Interviewer: The target is the Mop domain of the molybdenum import ATP-binding protein ModC from Mesorhizobium japonicum: GLSALNILPGTIVAISPGEGPAVEVGIDCNGATVLARITEQSRQALELRLGGNVFAVVKTVSFDRAN

The starting nanobody, numbered sequentially along its chain, is: QVQLVETGGGLVQPGGSLRLSCTASGFTVSDNFMNWVRQAPGKGLEWLSGISGGDGTTYYADSVKGRFTISRDNAKNTLYLQMNSLQPDDTAVYFCAKMRFAMDDSDTFIMTGDYWGQGTQVTVSS

Predicted starting complex, target first:
Amino acid sequence: GLSALNILPGTIVAISPGEGPAVEVGIDCNGATVLARITEQSRQALELRLGGNVFAVVKTVSFDRAN
Amino acid sequence: QVQLVETGGGLVQPGGSLRLSCTASGFTVSDNFMNWVRQAPGKGLEWLSGISGGDGTTYYADSVKGRFTISRDNAKNTLYLQMNSLQPDDTAVYFCAKMRFAMDDSDTFIMTGDYWGQGTQVTVSS
């Protein structure tokens, strides 16, 4: 469920090309930078741009829910 | 012409309860990921709860789990948030939102509000 996910409000601070169809989006979440790799198609569809307000939905990779 | 209208906010004492409503027009609530988000004075947005389109799986932030219940009435095209055991820290403007996700090839997604209501004020004070 979502209790294993972190849903963080943030602001887009970087958008840069990745490999192939990928775009890397940097999101500032209260001083922490979260990186998301999405498709250019998704970026265009959601109209993601610098300064945009979004939520980053992050799995707790280093914070495995084994605890 | 998509529209979301929140109602049900107000002043309540600590420990009290309120039920918020969000009536949608221009799209079907039960087909979409619908969410409640709040903004406390001087603070950023805080995601609270969501309900998936179709099967209606519910999701909650840890801060409200056990106290808040999201639901919907498909016949009325209306989303609800039942809020119990309210505390002063729950004081905020509450928004309903239709959210969309960007595709992600990793363990990170981007979620953004496609449409938002204008918000309803909830004030918890003695």

Designer: All structures and binding effects here are computed estimates, with no experimental test behind them.

Interviewer: The first mutant edits the binder's CDR3 loop, with glycine in place of Asp107, isoleucine in place of Thr108 and proline in place of Met111. How does it fare?

Designer: It ranks worse, so the starting design remains the current lead. Originally, binder Asp107 and Met111 form backbone hydrogen bonds with target Lys59 and Phe55, respectively, while Thr108 rests against target Val34 and Ala36. The mutant cannot be placed reliably. Proline lacks a backbone NH and may disrupt the pairing, but no edit is isolated here.

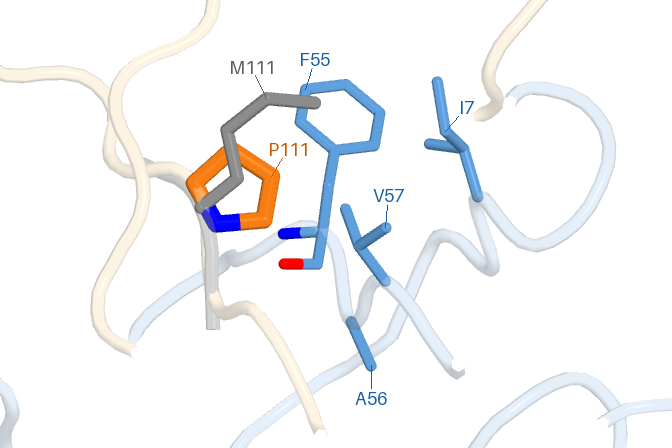
Proline in place of binder Met111, with the old side chain gray, the new one orange, and target Ile7, Phe55, Ala56 and Val57 blue. The close-ups each come from a single predicted structure, whose polar contacts are dashed; only those that persist from model to model count as bonds in the text.

Interviewer: What about valine in place of Tyr59, in CDR2?

Designer: Computed binding is about level, and the edit is dropped. The tyrosine has no consistent partner. Valine reaches target Leu2 and some CDR3 contacts rearrange, without evident benefit.

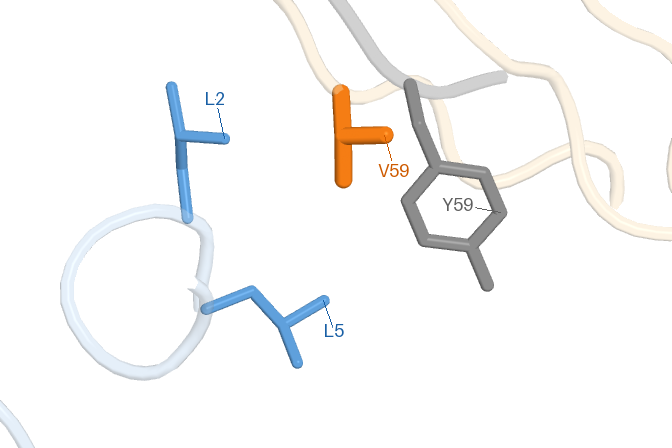
Valine in place of binder Tyr59, with target Leu2 and Leu5.

Interviewer: And proline in place of Met103, in CDR3?

Designer: That ranks slightly better and becomes the current lead. Methionine only grazes target Arg37 and Ile38, and proline just brushes target Ser42, so contacts explain little. Proline's ring restricts the backbone, which may help hold the loop in its bound shape.

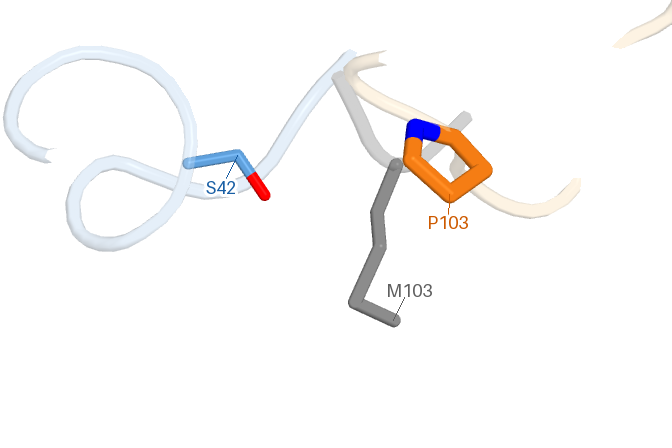
Proline in place of binder Met103, with target Ser42.

Interviewer: What does alanine in place of Arg100 do?

Designer: It brings a predicted loss, so arginine stays. This CDR3 residue hydrogen-bonds to the backbone of target Ala45 and lies against Leu46, both in a helix. Alanine loses the bond and hardly reaches that leucine. The binder also shifts, taking its framework residues Val37 and Trp47 off target Phe55, which suggests that arginine helps position it.

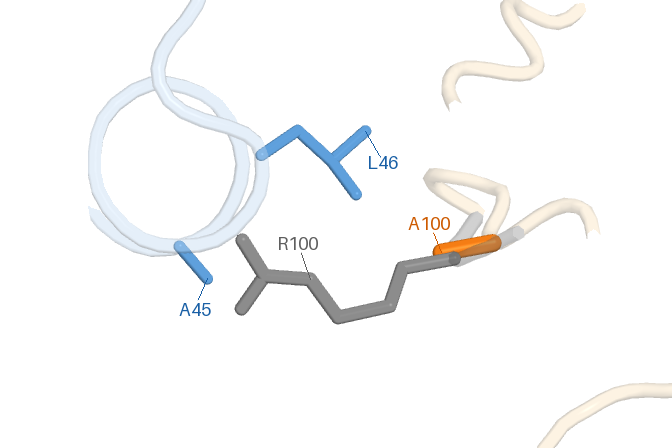
Alanine in place of binder Arg100, with target Ala45 and Leu46.

Interviewer: How about isoleucine in place of Thr108, tryptophan in place of Phe109 and alanine in place of Thr112?

Designer: This mutant comes out ahead in the prediction, and all three edits enter the current lead. Where Thr108 touches target Leu35 and Ala36, isoleucine meets Val34, Ala36 and Val58, plausibly a better match for these nonpolar strand residues. Tryptophan keeps the backbone hydrogen bond to target Val57 but now leans on Lys59. Ala112 preserves the contact with target Leu46, while binder Met111 loses touch with target Val57. The credit belongs to the combination.

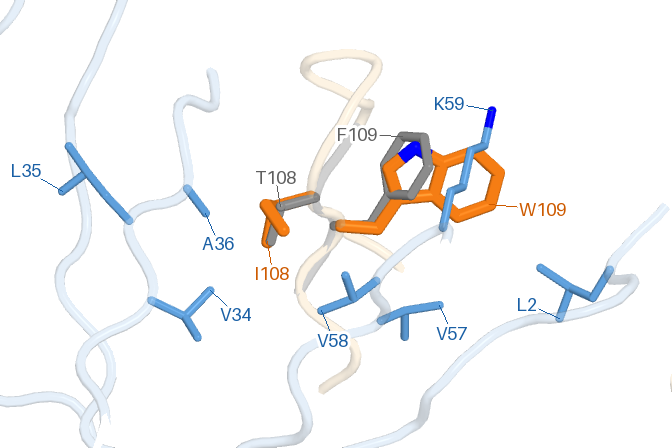
Isoleucine in place of binder Thr108 and tryptophan in place of Phe109, with target residues including Val34, Ala36, Val57, Val58 and Lys59.

Interviewer: What happens with tyrosine in place of Phe101, proline in place of Met111 and valine in place of Ala112?

Designer: Computed binding goes down sharply, and none is kept. In the current lead, Phe101 touches target Val57, Met111 meets target Ile7 and Phe55, and Ala112 touches target Leu46. The mutant has no trustworthy bound arrangement. Proline at 111 is again a suspect, though again it has company.

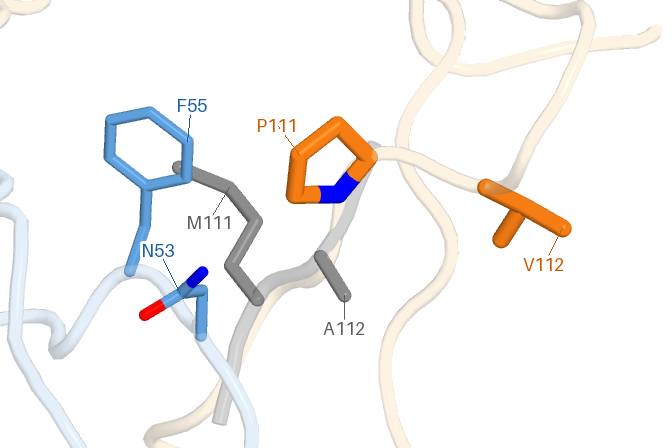
Proline in place of binder Met111 and valine in place of Ala112, with target Asn53 and Phe55 and the old binder overlaid on the new pose.

Interviewer: And lysine in place of Asp105, also in CDR3?

Designer: It ranks far worse and is discarded. Aspartate only skims target Arg37, and the mutant has no dependable pose to inspect. One possibility is that a positive charge near that arginine causes repulsion.

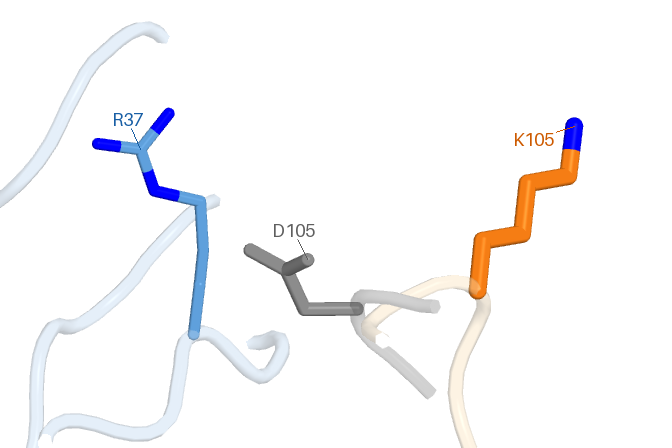
Lysine in place of binder Asp105, with target Arg37.

Interviewer: What comes of alanine in place of Gly113?

Designer: A predicted gain, making this the current lead. Neither residue at this CDR3 position has a lasting target contact, so any benefit is presumably indirect. Alanine permits fewer backbone conformations than glycine and may steady the loop.

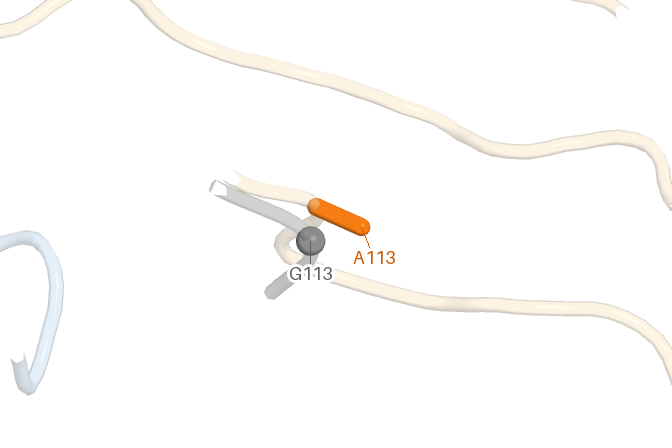
Alanine in place of binder Gly113, with no target residue near enough to draw.

Interviewer: How does methionine in place of Phe101 compare?

Designer: It ranks about the same, so phenylalanine stays. The ring's contact with target Val57 gives way to a faint one with Leu46. Binder Asp104 gains hydrogen bonds to target Thr39 and Ser42, while Asp107 loses its bond to target Lys59 and Ala102 leaves target Ile38. These changes may cancel.

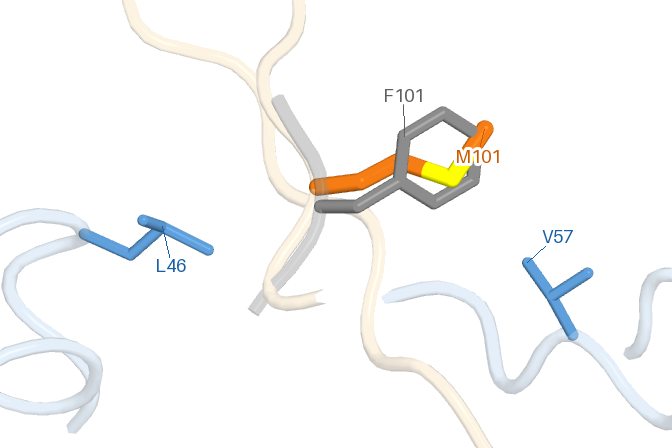
Methionine in place of binder Phe101, with target Leu46 and Val57.

Interviewer: What does alanine in place of Arg100 do in this newer background?

Designer: It again comes out behind in the prediction and is dropped. The links to target Ala45 and Leu46 disappear, and alanine settles against Ile38. The binder moves, with its Val37, Trp47 and Met99 all leaving target Phe55. That supports reading arginine as an anchor.

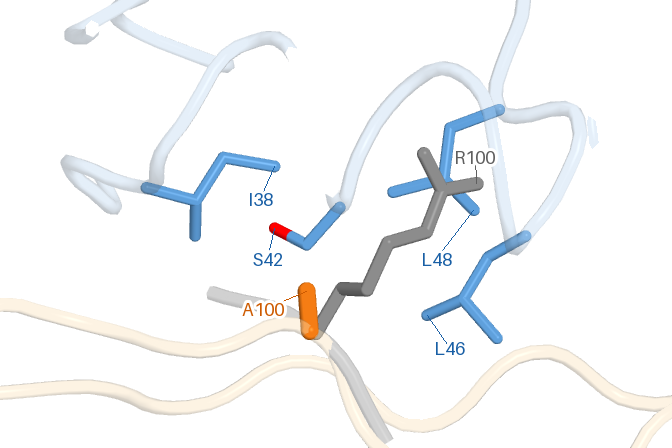
Alanine in place of binder Arg100, with target Ile38, Ser42, Leu46 and Leu48 and the old binder overlaid on the new pose.

Interviewer: What about tryptophan in place of both Arg100 and Phe101, with isoleucine in place of Trp109?

Designer: The predicted loss is large, and the current lead stands. Trp100 touches target Ala45 and Leu46 but lacks arginine's hydrogen bond. Trp101 meets target Asn67 instead of Val57. Ile109 keeps its backbone bond and trades target Lys59 for Val57 and Phe63. The missing arginine bond may contribute, but the effects cannot be separated.

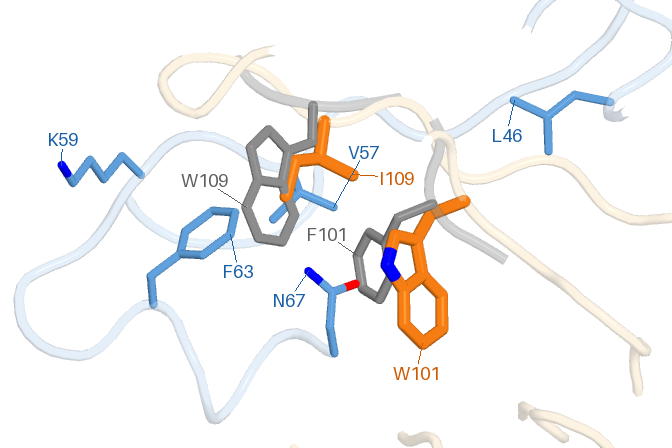
Isoleucine in place of binder Trp109 and tryptophan in place of Phe101, with target Leu46, Val57, Lys59, Phe63 and Asn67.

Interviewer: And arginine in place of Tyr59?

Designer: The ranking hardly moves, so tyrosine remains. Arginine adds a contact with target Leu5, while binder Asp107 and Trp109 lose their hold on target Lys59. As with valine, reaching the target from this CDR2 position brings no clear advantage.

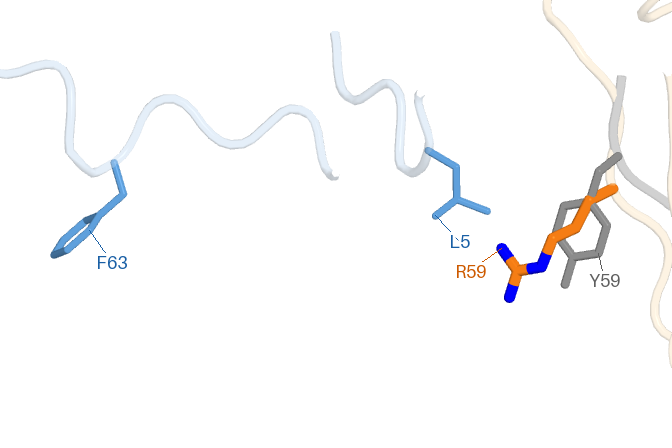
Arginine in place of binder Tyr59, with target Leu5 and Phe63.

Interviewer: How about isoleucine in place of Tyr59, aspartate in place of Ser106 and tyrosine in place of Ile110?

Designer: Together they are predicted to destabilize the complex severely, and none carries forward. No convincing pose emerges. Binder Ile110 normally nestles among target Val25, Ile27, Ala36, Ile38, Leu48 and Val54, a hydrophobic pocket that may not accept tyrosine's bulk and hydroxyl. Binder Tyr59 has no regular partner and Ser106 only brushes target Arg37 and Lys59, so position 110 is the likeliest cause, though not isolated.

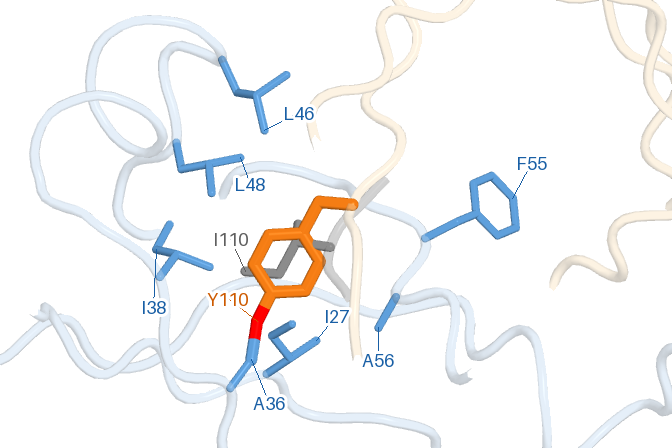
Tyrosine in place of binder Ile110, with target residues including Ile27, Ala36, Ile38 and Leu48.

Interviewer: What does valine in place of Asp107 do?

Designer: Computed binding is essentially unchanged, and aspartate stays. Its backbone bond with target Lys59 gives way to glancing contacts with Val57, Val58 and Lys59, while binder Asp104 gains hydrogen bonds to target Thr39. The bond at 107 appears replaceable.

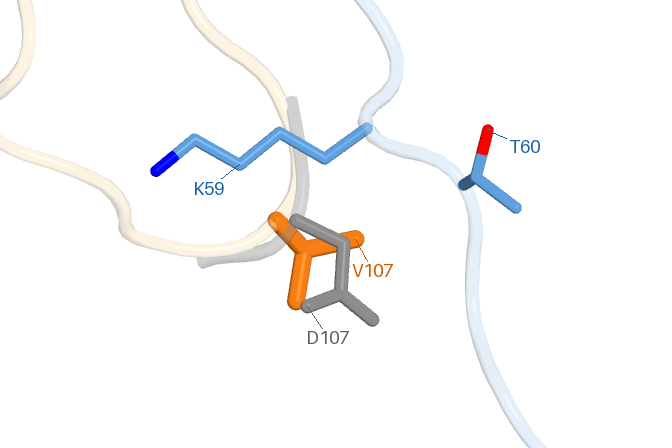
Valine in place of binder Asp107, with target Lys59 and Thr60.

Interviewer: And phenylalanine in place of Ala102?

Designer: It comes out far behind in the prediction and is set aside. Alanine sits against target Ile38, whereas the ring lies on Ser42 and Leu46 in the helix. Binder Arg100 loses its bond to target Ala45, Asp104 leaves target Ile38, and Ile108 leaves target Ala36. The added bulk seems to push its CDR3 neighbors out of position.

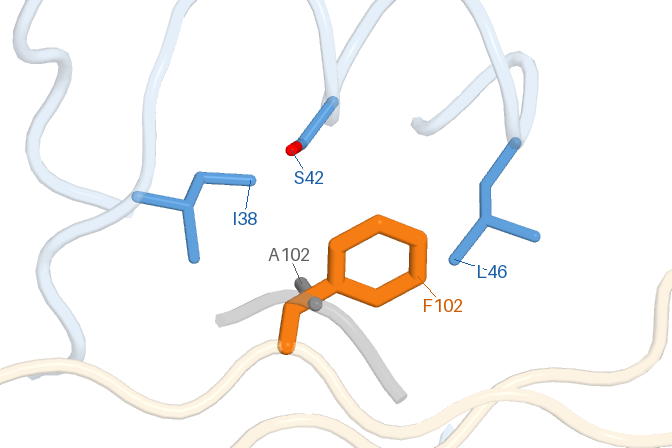
Phenylalanine in place of binder Ala102, with target Ile38, Ser42 and Leu46.

Interviewer: What happens with leucine in place of Pro103, glutamate in place of Asp105 and lysine in place of Met111?

Designer: Computed binding goes down steeply, leaving the current lead intact. The mutant's placement is uncertain. Binder Pro103 and Asp105 only graze the target around Arg37, but Met111 lies on target Ile7 and Phe55, where burying a charge would probably be costly. Losing proline's rigidity could also matter, so blame remains unassigned.

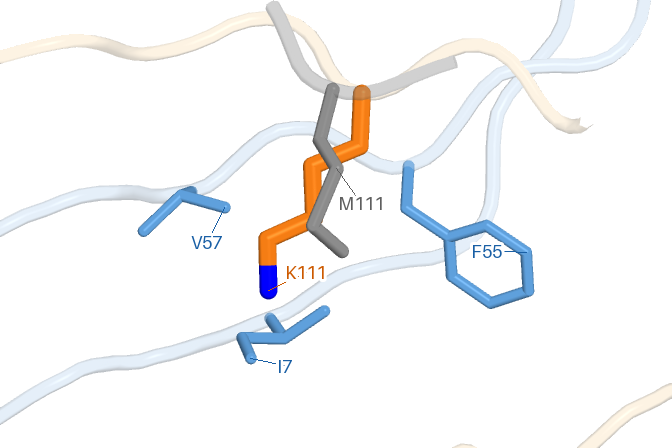
Lysine in place of binder Met111, with target Ile7, Phe55 and Val57.

Interviewer: How does lysine in place of Arg100 fare?

Designer: It ranks worse, and arginine is retained. Lysine preserves the charge and the contact with target Leu46 but misses the hydrogen bond to Ala45. New contacts appear, including a salt bridge from binder Asp105 to target Arg37, yet do not compensate. Arginine's reach and guanidinium group seem to supply something charge alone cannot.

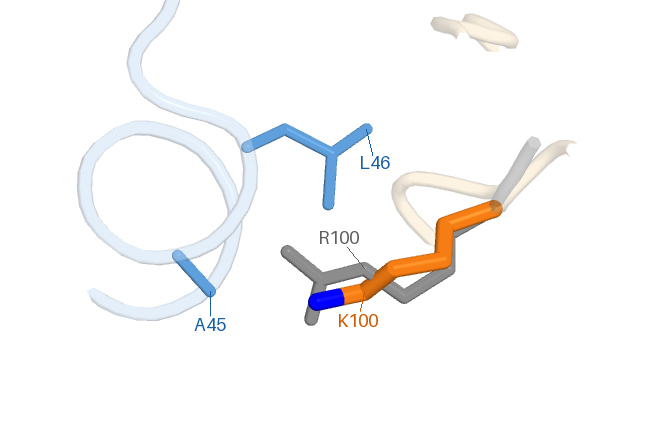
Lysine in place of binder Arg100, with target Ala45 and Leu46.

Interviewer: What about tryptophan in place of Asp105?

Designer: The prediction is roughly a tie, so the edit is not adopted. Aspartate's light touch on target Arg37 disappears, and tryptophan finds no stable partner. Since neither added bulk nor removal of the acid costs much, lysine's earlier predicted loss here more likely reflects its positive charge.

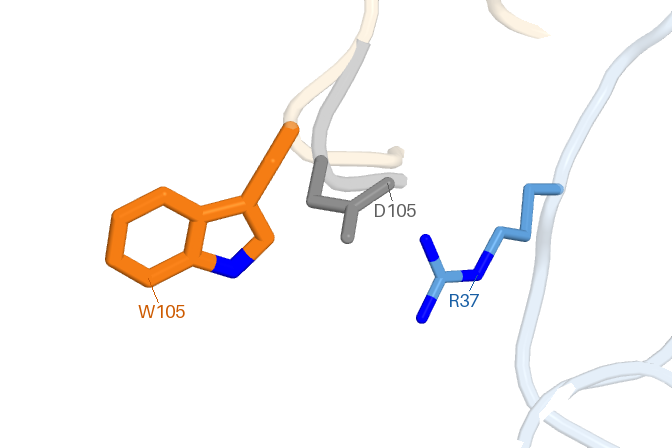
Tryptophan in place of binder Asp105, with target Arg37.

Interviewer: And tryptophan in place of Ile110?

Designer: That is a large predicted loss, and isoleucine stays. Its fit in the target's hydrophobic pocket gives way to no credible binding pose. This edit stands alone, and the simplest inference is that the indole ring is too big for the space.

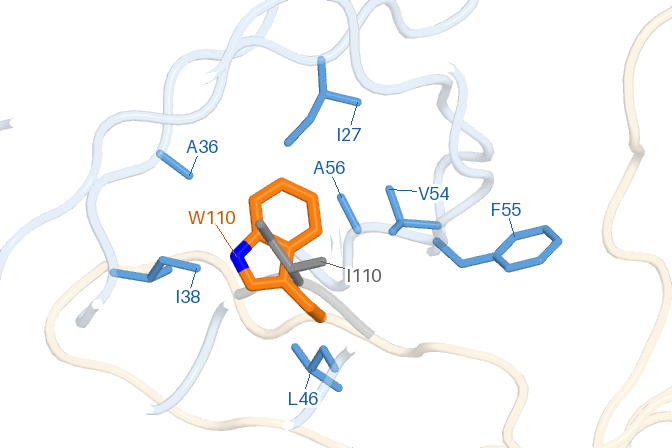
Tryptophan in place of binder Ile110, with target residues including Ile27, Ala36, Ile38 and Val54.

Interviewer: Which design ranks best overall?

Designer: The one carrying Pro103, Ile108, Trp109, Ala112 and Ala113. It ranks far better than the start, with moderate confidence in its predicted interface. Its sequence is: QVQLVETGGGLVQPGGSLRLSCTASGFTVSDNFMNWVRQAPGKGLEWLSGISGGDGTTYYADSVKGRFTISRDNAKNTLYLQMNSLQPDDTAVYFCAKMRFAPDDSDIWIMAADYWGQGTQVTVSS

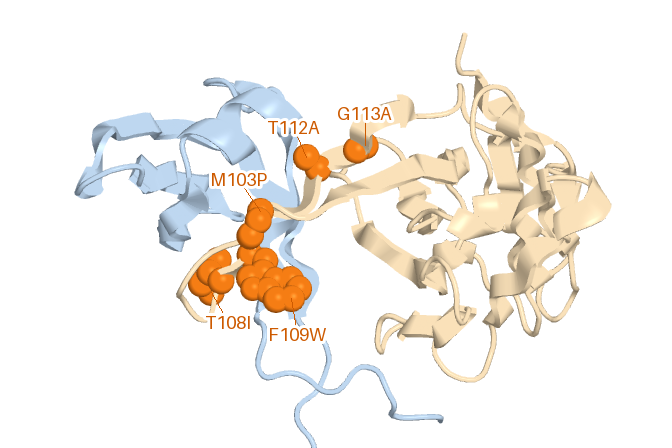
The final complex, with the target pale blue, the binder pale orange and side chains that differ from the start as orange spheres.

Interviewer: What does this target want from a binder?

Designer: The predictions favor a CDR3 whose backbone at 109 and 111 pairs with target Val57 and Phe55, with isoleucine at 110 filling the hydrophobic pocket. They favor arginine at 100 for bonding to the target helix, and a small residue at 102. Binder Val37, Leu45, Trp47, Met99 and Met111 provide nonpolar cover for target Phe55.

Binder Ile108, Trp109 and Ala112 are favored as a set, while Ala113 and, slightly, Pro103 may help by restraining the loop. Binder positions 59, 101 and 107 tolerate the single edits tried. The predictions argue against replacing Arg100, placing large aromatic rings at 102 or 110, or putting lysine at 105. Proline or lysine at 111 also looks unfavorable, though that evidence comes only from combined edits.